# Nanobody substitutions against a bacterial ABM domain-containing protein

Target, an ABM domain-containing protein from Bacteria: MSNPLNEVAYCVEYFYAKPGFRDQLVQSLLKLVEPTRAEPGCLQYDLLQDQKDENLIILLVKFKNIELMNKHEHQAFVKAFAENEMKKYCEKLIWNDALGISK

Starting nanobody, numbered sequentially along the chain like the target: EVQLVESGGGLVQAGDSLRLSCTASGRIHSFAVVAWFRQAPGKEREFVSVIMSGVGIRDYADSVRGRFSISADSAKNTVYLQMNSLKPEDTAVYYCAVSRSFDPALLRRREFYDHWGQGTQVTVSS

Backbone model:
Amino acid sequence: MSNPLNEVAYCVEYFYAKPGFRDQLVQSLLKLVEPTRAEPGCLQYDLLQDQKDENLIILLVKFKNIELMNKHEHQAFVKAFAENEMKKYCEKLIWNDALGISK
Amino acid sequence: EVQLVESGGGLVQAGDSLRLSCTASGRIHSFAVVAWFRQAPGKEREFVSVIMSGVGIRDYADSVRGRFSISADSAKNTVYLQMNSLKPEDTAVYYCAVSRSFDPALLRRREFYDHWGQGTQVTVSS
């Protein structure tokens, strides 16, 4: 395997909204999109609606490397989302870190 | 892969305090849930405390509430357990653990946690 510190870092995040709070969760997550896409390390940051579960919102994240992804996750605006909105609107969150295997 | 290293254990007398540290190597998601569990000889590993540092959520087992406090220093990638007014029944190996998911219904369950440290011994004499 290549050195993972230099490899593109992927994360797929599954946000499950609390019943009745889907719209608030989406609006909160949308606030993260443009600031994240403006980060030099960000290669992809897409917010998606699951087609079957209206309360499941999916976030596709891709950064130039794991160091830049970690730096993003410690940005003040990301911490603000976690502290102010996630516990109000999100029932649970699951994430998968991944490495690319197709080129 | 995340590796967790606990430290700060030792032998103390009842009424003393100890501060345990759990330092992680590798990536921990900003929403990760970090917990302390403990295991006394002949007993099952039991929940002690949990923090989700990104949301400021803290919880404690009833047996330690008011005596123990959990905190985090994200700059050092470290979670602390301050243990005050220690009692002989607090004697155990203390483990930190981290989950790659957030689910408030499961925070006290040892099966929820994917990665565990090696443990640090705390012994409280009468």
């Amino acid at each position: 395997m290549s050195n993972p510190l230099n490899e593109v870092a992927y994360c797929v995040e599954y946000f499950y909204a609390k019943p009745g709070f889907r719209d608030q969760l989406v609006q909160s997550l949308l606030k993260l999109v443009e600031p994240t896409r403006a980060e030099p390390g960000c290669l992809q940051y897409d917010l998606l609606q699951d087609q079957k579960d209206e309360n499941l919102i999916i976030l596709l994240v891709k950064f130039k490397n794991i160091e830049l992804m970690n730096k993003h996750e410690h940005q003040a605006f990301v911490k603000a989302f976690a502290e102010n909105e996630m516990k109000k609107y999100c029932e649970k969150l699951i994430w998968n870190d991944a490495l690319g295997i197709s080129k | 892969e995340v590796q967790l290293v606990e430290s700060g254990g030792g032998l103390v007398q009842a009424g003393d305090s100890l501060r345990l540290s759990c330092t992680a190597s590798g990536r921990i998601h900003s929403f990760a849930v970090v917990a302390w569990f403990r295991q006394a000889p002949g007993k099952e590993r039991e929940f002690v405390s949990v923090i989700m540092s990104g949301v400021g959520i803290r919880d404690y087992a009833d047996s330690v509430r008011g005596r123990f406090s959990i905190s985090a220093d994200s700059a050092k990638n470290t979670v602390y357990l301050q243990m005050n007014s220690l009692k002989p029944e607090d004697t155990a190996v203390y483990y930190c653990a981290v989950s790659r998911s957030f689910d408030p219904a499961l925070l006290r369950r040892r099966e929820f946690y994917d990665h565990w440290g090696q443990g640090t011994q705390v012994t409280v004499s009468s």

All structures and binding effects were predicted by computation, and none was measured.

## CDR1 and CDR3 against the target's helices and strands

The first mutant combined R27Y and S101G. In CDR1, R27 had formed salt bridges with target E73 and D97, hydrogen-bonded to N70 and rested on I66; in CDR3, S101 had touched target I94. The predicted interaction was essentially unaffected, so the starting design remained the template, the best design so far. Y27 lay against target I66, M69, N70 and E73, G101 only grazed the strand, and binder D103 gained a salt bridge with target K92. These gains may have offset the lost arginine contacts.

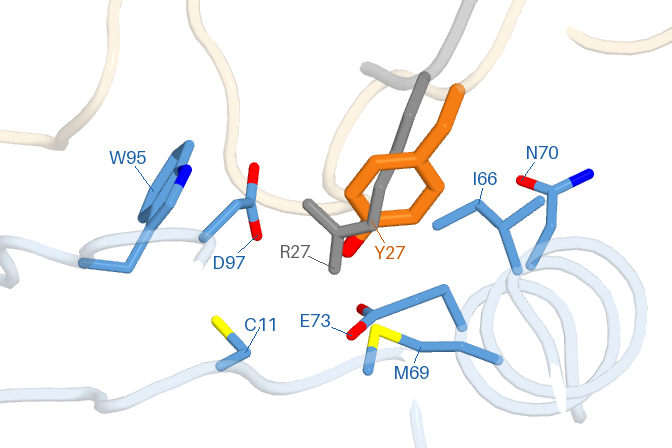
R27Y near target I66, M69, N70, E73 and D97, with the old side chain gray, the new one orange and target residues blue. In every panel, a dashed line is a polar contact in that particular model; only those that persist from model to model count as bonds in the text.

R100W, F102E and P104H altered CDR3. R100 and P104 had only brushed the target, whereas F102 had contacted target M86 and L93 and hydrogen-bonded to L93 backbone to backbone. This mutant was flagged as probably looser than the template. It could not be placed reliably. A carboxylate beside nonpolar M86 and L93 was a plausible but unisolated cause.

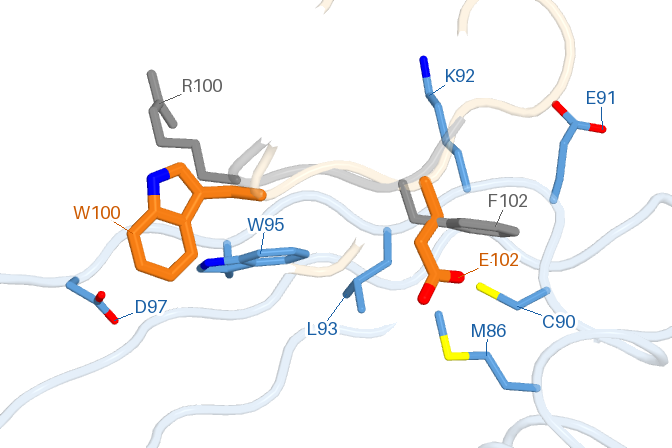
F102E and R100W, overlaid on the earlier design's pose, near target M86, L93 and W95.

## CDR2 and the target's E83 helix

G54S added a side chain to a CDR2 glycine that had skimmed target K79, A82 and E83. In predicted binding, the advantage went to the mutant, which became the template. S54 made a backbone hydrogen bond with target E83. Because glycine has the same backbone groups, serine may have helped by restricting the loop's flexibility.

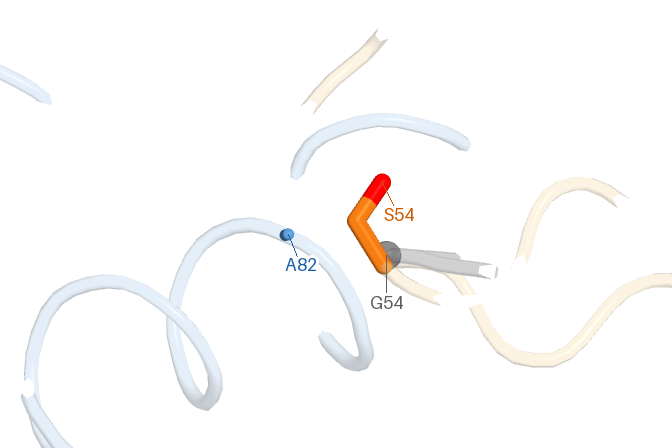
G54S beside target A82.

## CDR1's polar contacts and the neighboring loops

R27S shortened the arginine that had paired with target E73 and D97, bonded to N70 and lain across I66 and M69. The predicted interaction suffered, and no reliable pose emerged. Given the earlier tolerance of tyrosine, serine probably lacked the reach to supply either charge pairing or nonpolar contact.

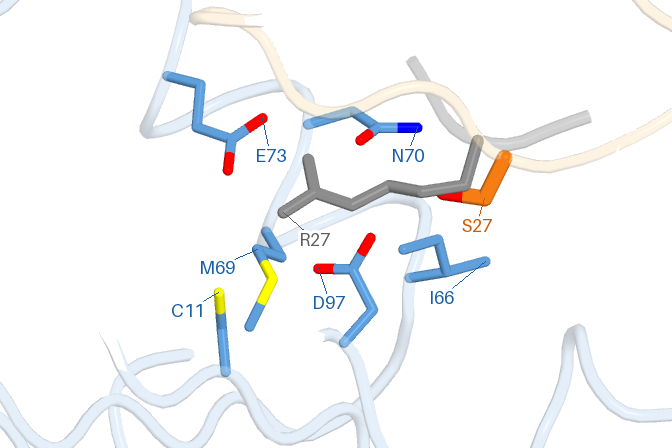
R27S near target I66, M69, N70, E73 and D97.

R27F, H29Y and F102V were combined next. Besides the R27 network, they affected H29, which had hydrogen-bonded to target E13 and touched W95, and F102, which had met target M86, K92 and L93. The mutant was predicted to bind far more loosely than the template. Its placement was uncertain. Phenylalanine cannot form salt bridges, tyrosine may have misfit the histidine site, and valine has little reach, but their effects could not be separated.

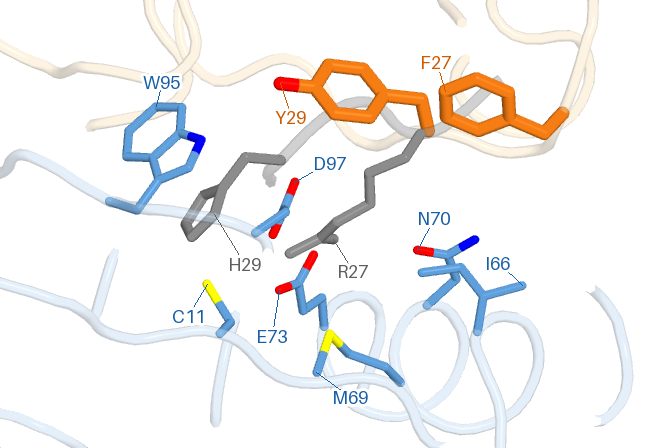
R27F and H29Y, overlaid on the earlier design's pose, near target N70, E73, W95 and D97.

S30N and P104L replaced a serine that had touched target E73 and bonded to it through the backbone, and a proline at the fringe of target E91. Predicted binding was a tie, and the template was kept. N30 preserved the E73 contacts, as might be expected for a backbone bond. L104 only skimmed target C90 and E91, while binder V55 gained contact with target M86.

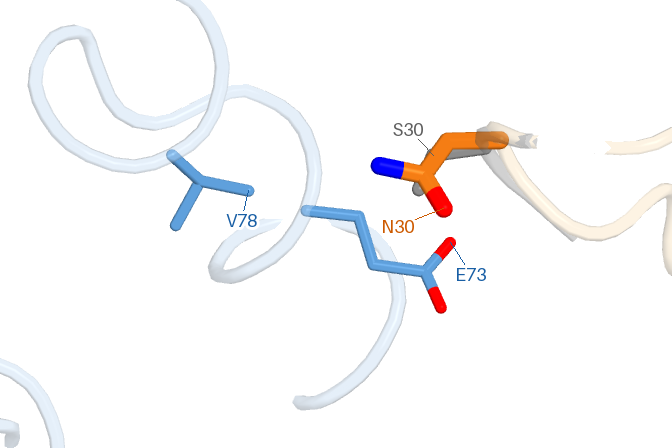
S30N beside target E73 and V78.

H29I, S101L and D103Y changed the residues that had met target E13 and W95, I94, and K92, respectively. The predicted interaction suffered greatly, and the complex could not be modelled with confidence. Isoleucine could not reproduce the histidine's hydrogen bond, and the larger CDR3 side chains may have crowded the strand.

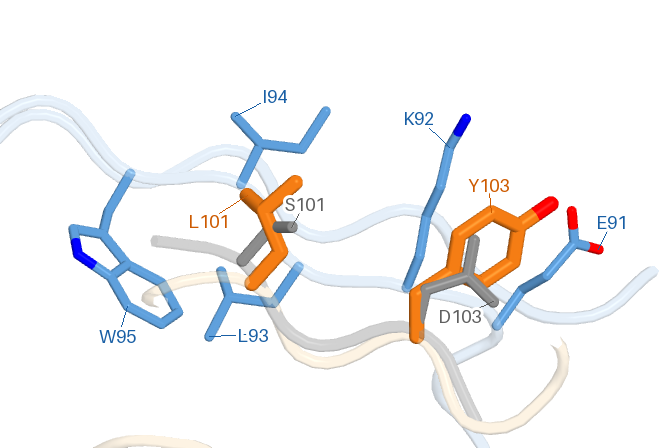
S101L and D103Y, overlaid on the earlier design's pose, along target E91 to W95.

R27P and S53L replaced the arginine bridging target E73 and D97 and a CDR2 serine with no consistent target contact. This mutant was flagged as probably much looser than the template. No dependable pose was found. Proline removed the charge and could have distorted CDR1, although S53L may also have contributed.

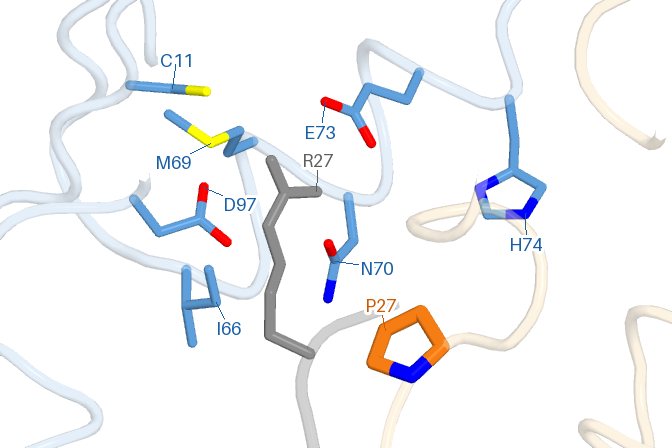
R27P, overlaid on the earlier design's pose, near target I66, N70, E73 and D97.

## CDR3 along the target strand

F102L and P104F exchanged the ring resting on target M86, K92 and L93 and the proline grazing target E91. The predicted advantage lay with the mutant, and both substitutions entered the template. L102 kept the M86 and L93 contacts, including the backbone bond. F104 settled against target M86 and K87 and bonded to the E91 backbone, while binder F31 moved from target W95 toward F15 and V78. Replacing proline frees a backbone NH, but L104 had made no such bond, so the aromatic ring or its pairing with L102 probably mattered too.

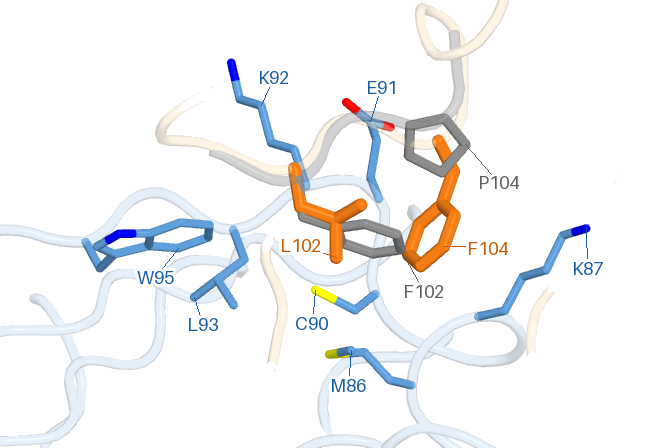
F102L and P104F near target M86, K87, E91 and L93.

R27K, H29R and F104D together changed the arginine paired with target E73 and D97, the histidine bonded to target E13 and the ring on target M86 and K87. The modelled interaction suffered severely, with no trustworthy pose. Positive charge in CDR1 was not enough in this combination. Side-chain geometry there, or an aspartate facing target M86 and E91, may have been responsible.

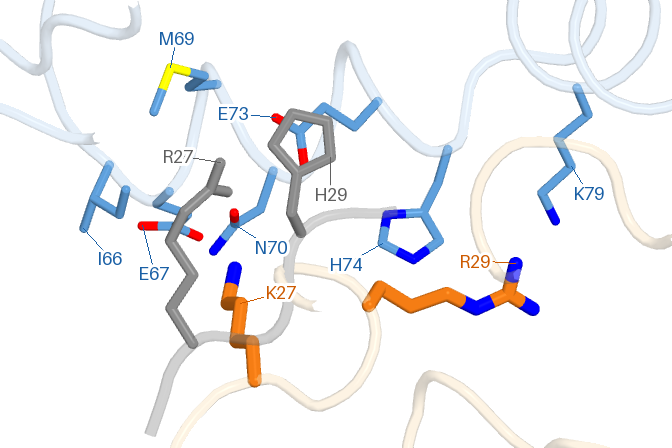
H29R and R27K, overlaid on the earlier design's pose, near target I66, N70 and E73.

S101G, L102F and F104P removed the serine on target I94 and restored the original residues at positions that had engaged target M86, K87, E91 and L93. The mutant was predicted to be looser than the template. F102 retained its backbone bond, but G101 and P104 made only glancing contacts, and binder R27 lost its bond to target N70. Since S101G had appeared in a neutral mutant, the reversions were the likelier cause.

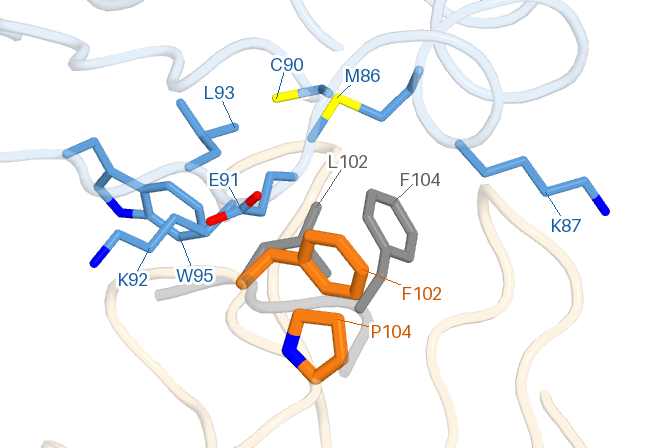
L102F and F104P near target M86, K87, E91 and L93.

## The CDR2 and CDR3 margins

M52V, R100K and L106K were introduced together. M52 had touched target M86, R100 had brushed target W95, and L106 had lacked any steady target contact. Predicted binding favored the mutant by a large margin, and it became the template. V52 and K106 made no persistent contact, and K100 still only grazed W95. Binder F31 returned from target F15 and V78 to W95, and binder I57 gained target K87. The substituted residues' own contacts did not explain the gain; a change in loop shape was one possibility.

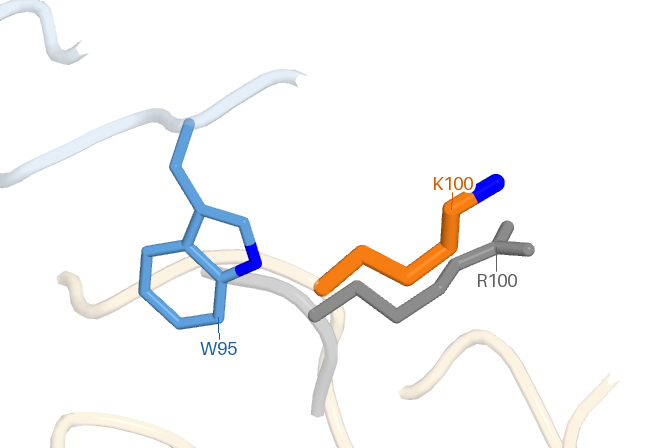
R100K beside target W95.

S101T added a methyl group to the serine lying against target I94. The predicted interaction suffered. T101 still touched I94, and binder V55 gained target A82, so the contacts offered no clear explanation. Branching close to the backbone may have been awkward here.

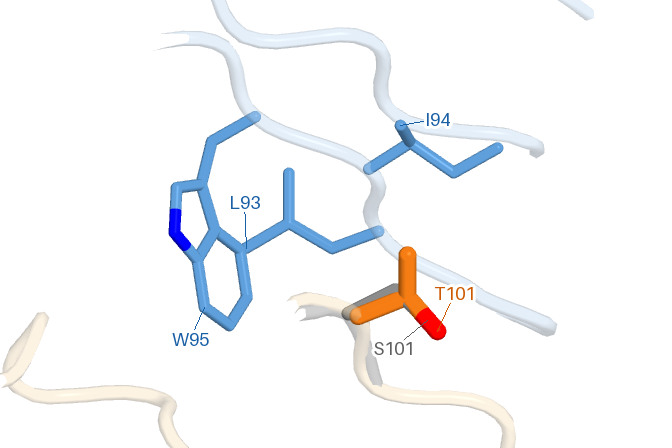
S101T beside target L93, I94 and W95.

S54N enlarged a serine that, in this template, only skimmed target A82 and E83. The mutant was flagged as probably looser. N54 nevertheless formed the backbone bond with target E83, and binder F104 gained target M86. That bond alone therefore seemed insufficient to explain serine's earlier benefit, and small size may have mattered.

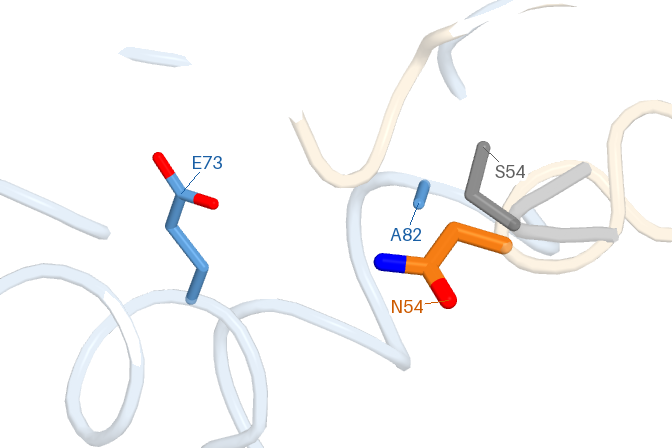
S54N near target E73 and A82.

I57T replaced the CDR2 isoleucine resting on target K87 with a smaller, polar residue. In predicted binding, mutant and template tied, and I57 was retained. T57 hardly reached K87, suggesting that this contact contributed little.

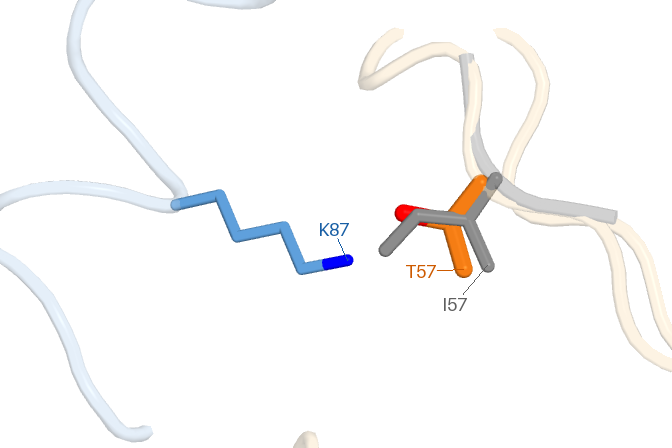
I57T beside target K87.

S99P, D103E and F104I altered CDR3, where S99 had grazed target W95, D103 had touched K92, and F104 had covered K87, C90 and E91 and bonded to the E91 backbone. The computed interaction suffered greatly. P99 and E103 kept similar contacts, but I104 disengaged. Binder F31 and A32 lost target W95, although binder K100 gained a backbone bond to it. Loss of the ring or a proline-induced loop shift could have accounted for the decline.

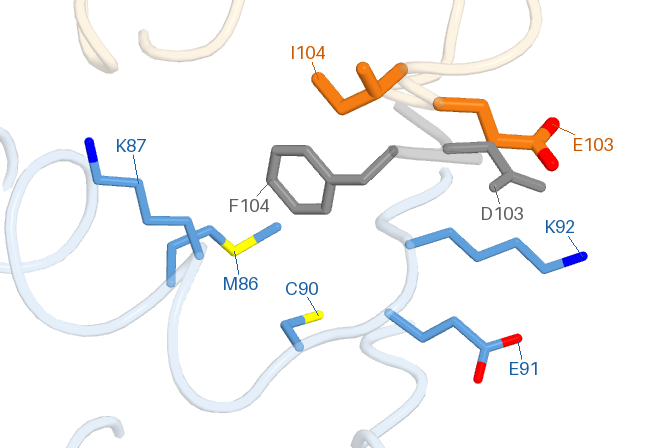
F104I and D103E near target K87, C90, E91 and K92.

A32V and K100R changed an alanine lying against target W95 and a lysine that only brushed it. The mutant was predicted to be indistinguishable from the template, which was kept. V32 drew away from W95 while R100 made fuller contact. The changes may have cancelled, or neither may have mattered much.

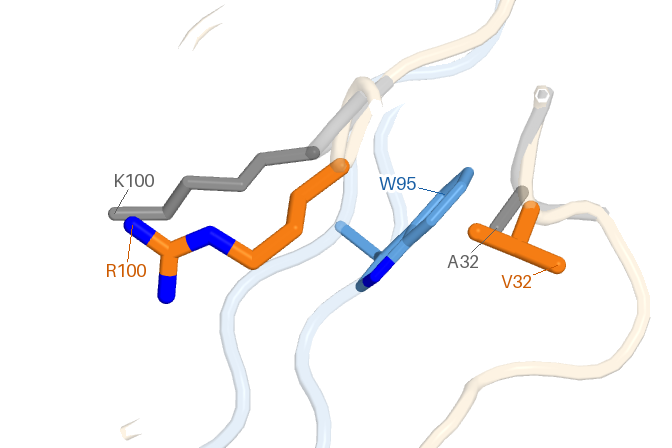
A32V and K100R beside target W95.

I57L, L102D and D103P replaced the residues on target K87, the L93 backbone and K92, respectively. The template held a large predicted advantage. The mutant had no well-defined pose. Aspartate at 102 would face a nonpolar patch, and proline at 103 could have disturbed pairing with the target strand, though neither was tested alone.

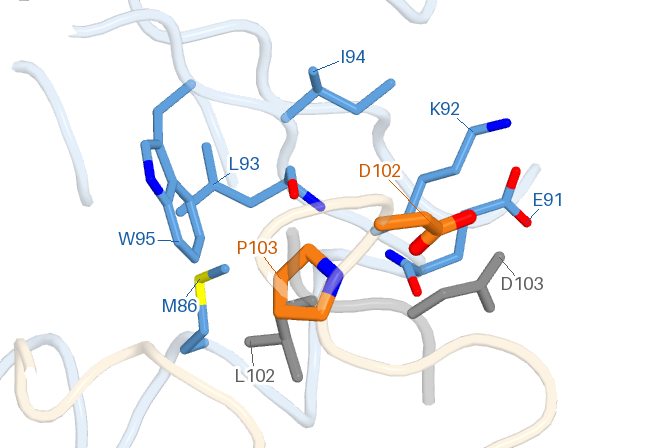
L102D and D103P, overlaid on the earlier design's pose, near target M86, K92 and L93.

S54V and I57Q changed the serine near target A82 and E83 and the isoleucine on target K87. The predicted interaction suffered heavily. V54 nonetheless pressed against A82, and Q57 both touched and hydrogen-bonded to K87, so the contacts did not explain the loss. The results with N54 and T57 pointed tentatively to bulk at position 54.

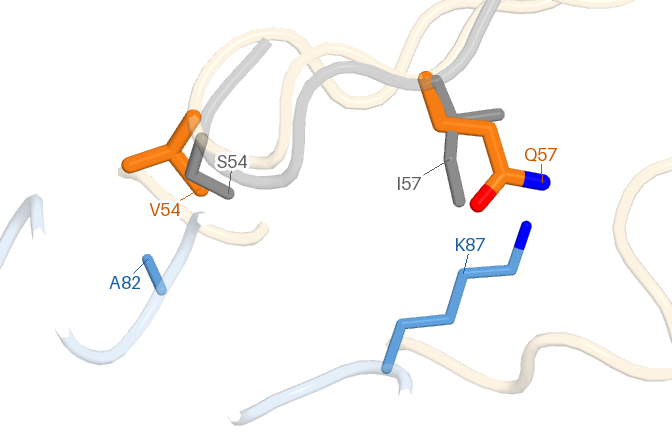
S54V and I57Q beside target A82 and K87.

## The interface as a whole

The best design carried M52V, G54S, R100K, F102L, P104F and L106K. It had a confidently modelled interface and was predicted to bind far better than the starting nanobody.

Its sequence: EVQLVESGGGLVQAGDSLRLSCTASGRIHSFAVVAWFRQAPGKEREFVSVIVSSVGIRDYADSVRGRFSISADSAKNTVYLQMNSLKPEDTAVYYCAVSKSLDFAKLRRREFYDHWGQGTQVTVSS

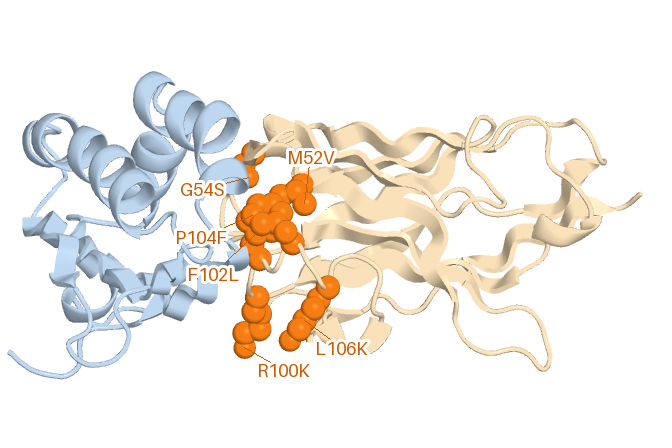
The final complex, with the target pale blue, the binder pale orange and side chains that differ from the start shown as orange spheres.

In CDR1, the predictions favored a long side chain at 27: arginine to pair with target E73 and D97, or possibly tyrosine to cover the neighboring helix. H29 bonded to target E13, and serine or asparagine at 30 held target E73 through the backbone. F31, never varied, filled the nonpolar patch of target F81, A82, M86, L93 and W95.

In CDR3, they favored backbone pairing with target L93 and E91, supported by a small residue at 101 and by L102 together with an aromatic ring at 104 against target K87, C90 and E91. In CDR2, serine was preferred at 54, while 57 tolerated threonine. V52, K100 and K106 were favored as a set despite little direct contact.

Substitutions to avoid, on these predictions, were serine at 27, threonine at 101 and asparagine at 54. Acidic residues at 102 or 104, replacements of H29, valine at 54 and new prolines at 27, 99 or 103 were also suspect, although each appeared only alongside other substitutions.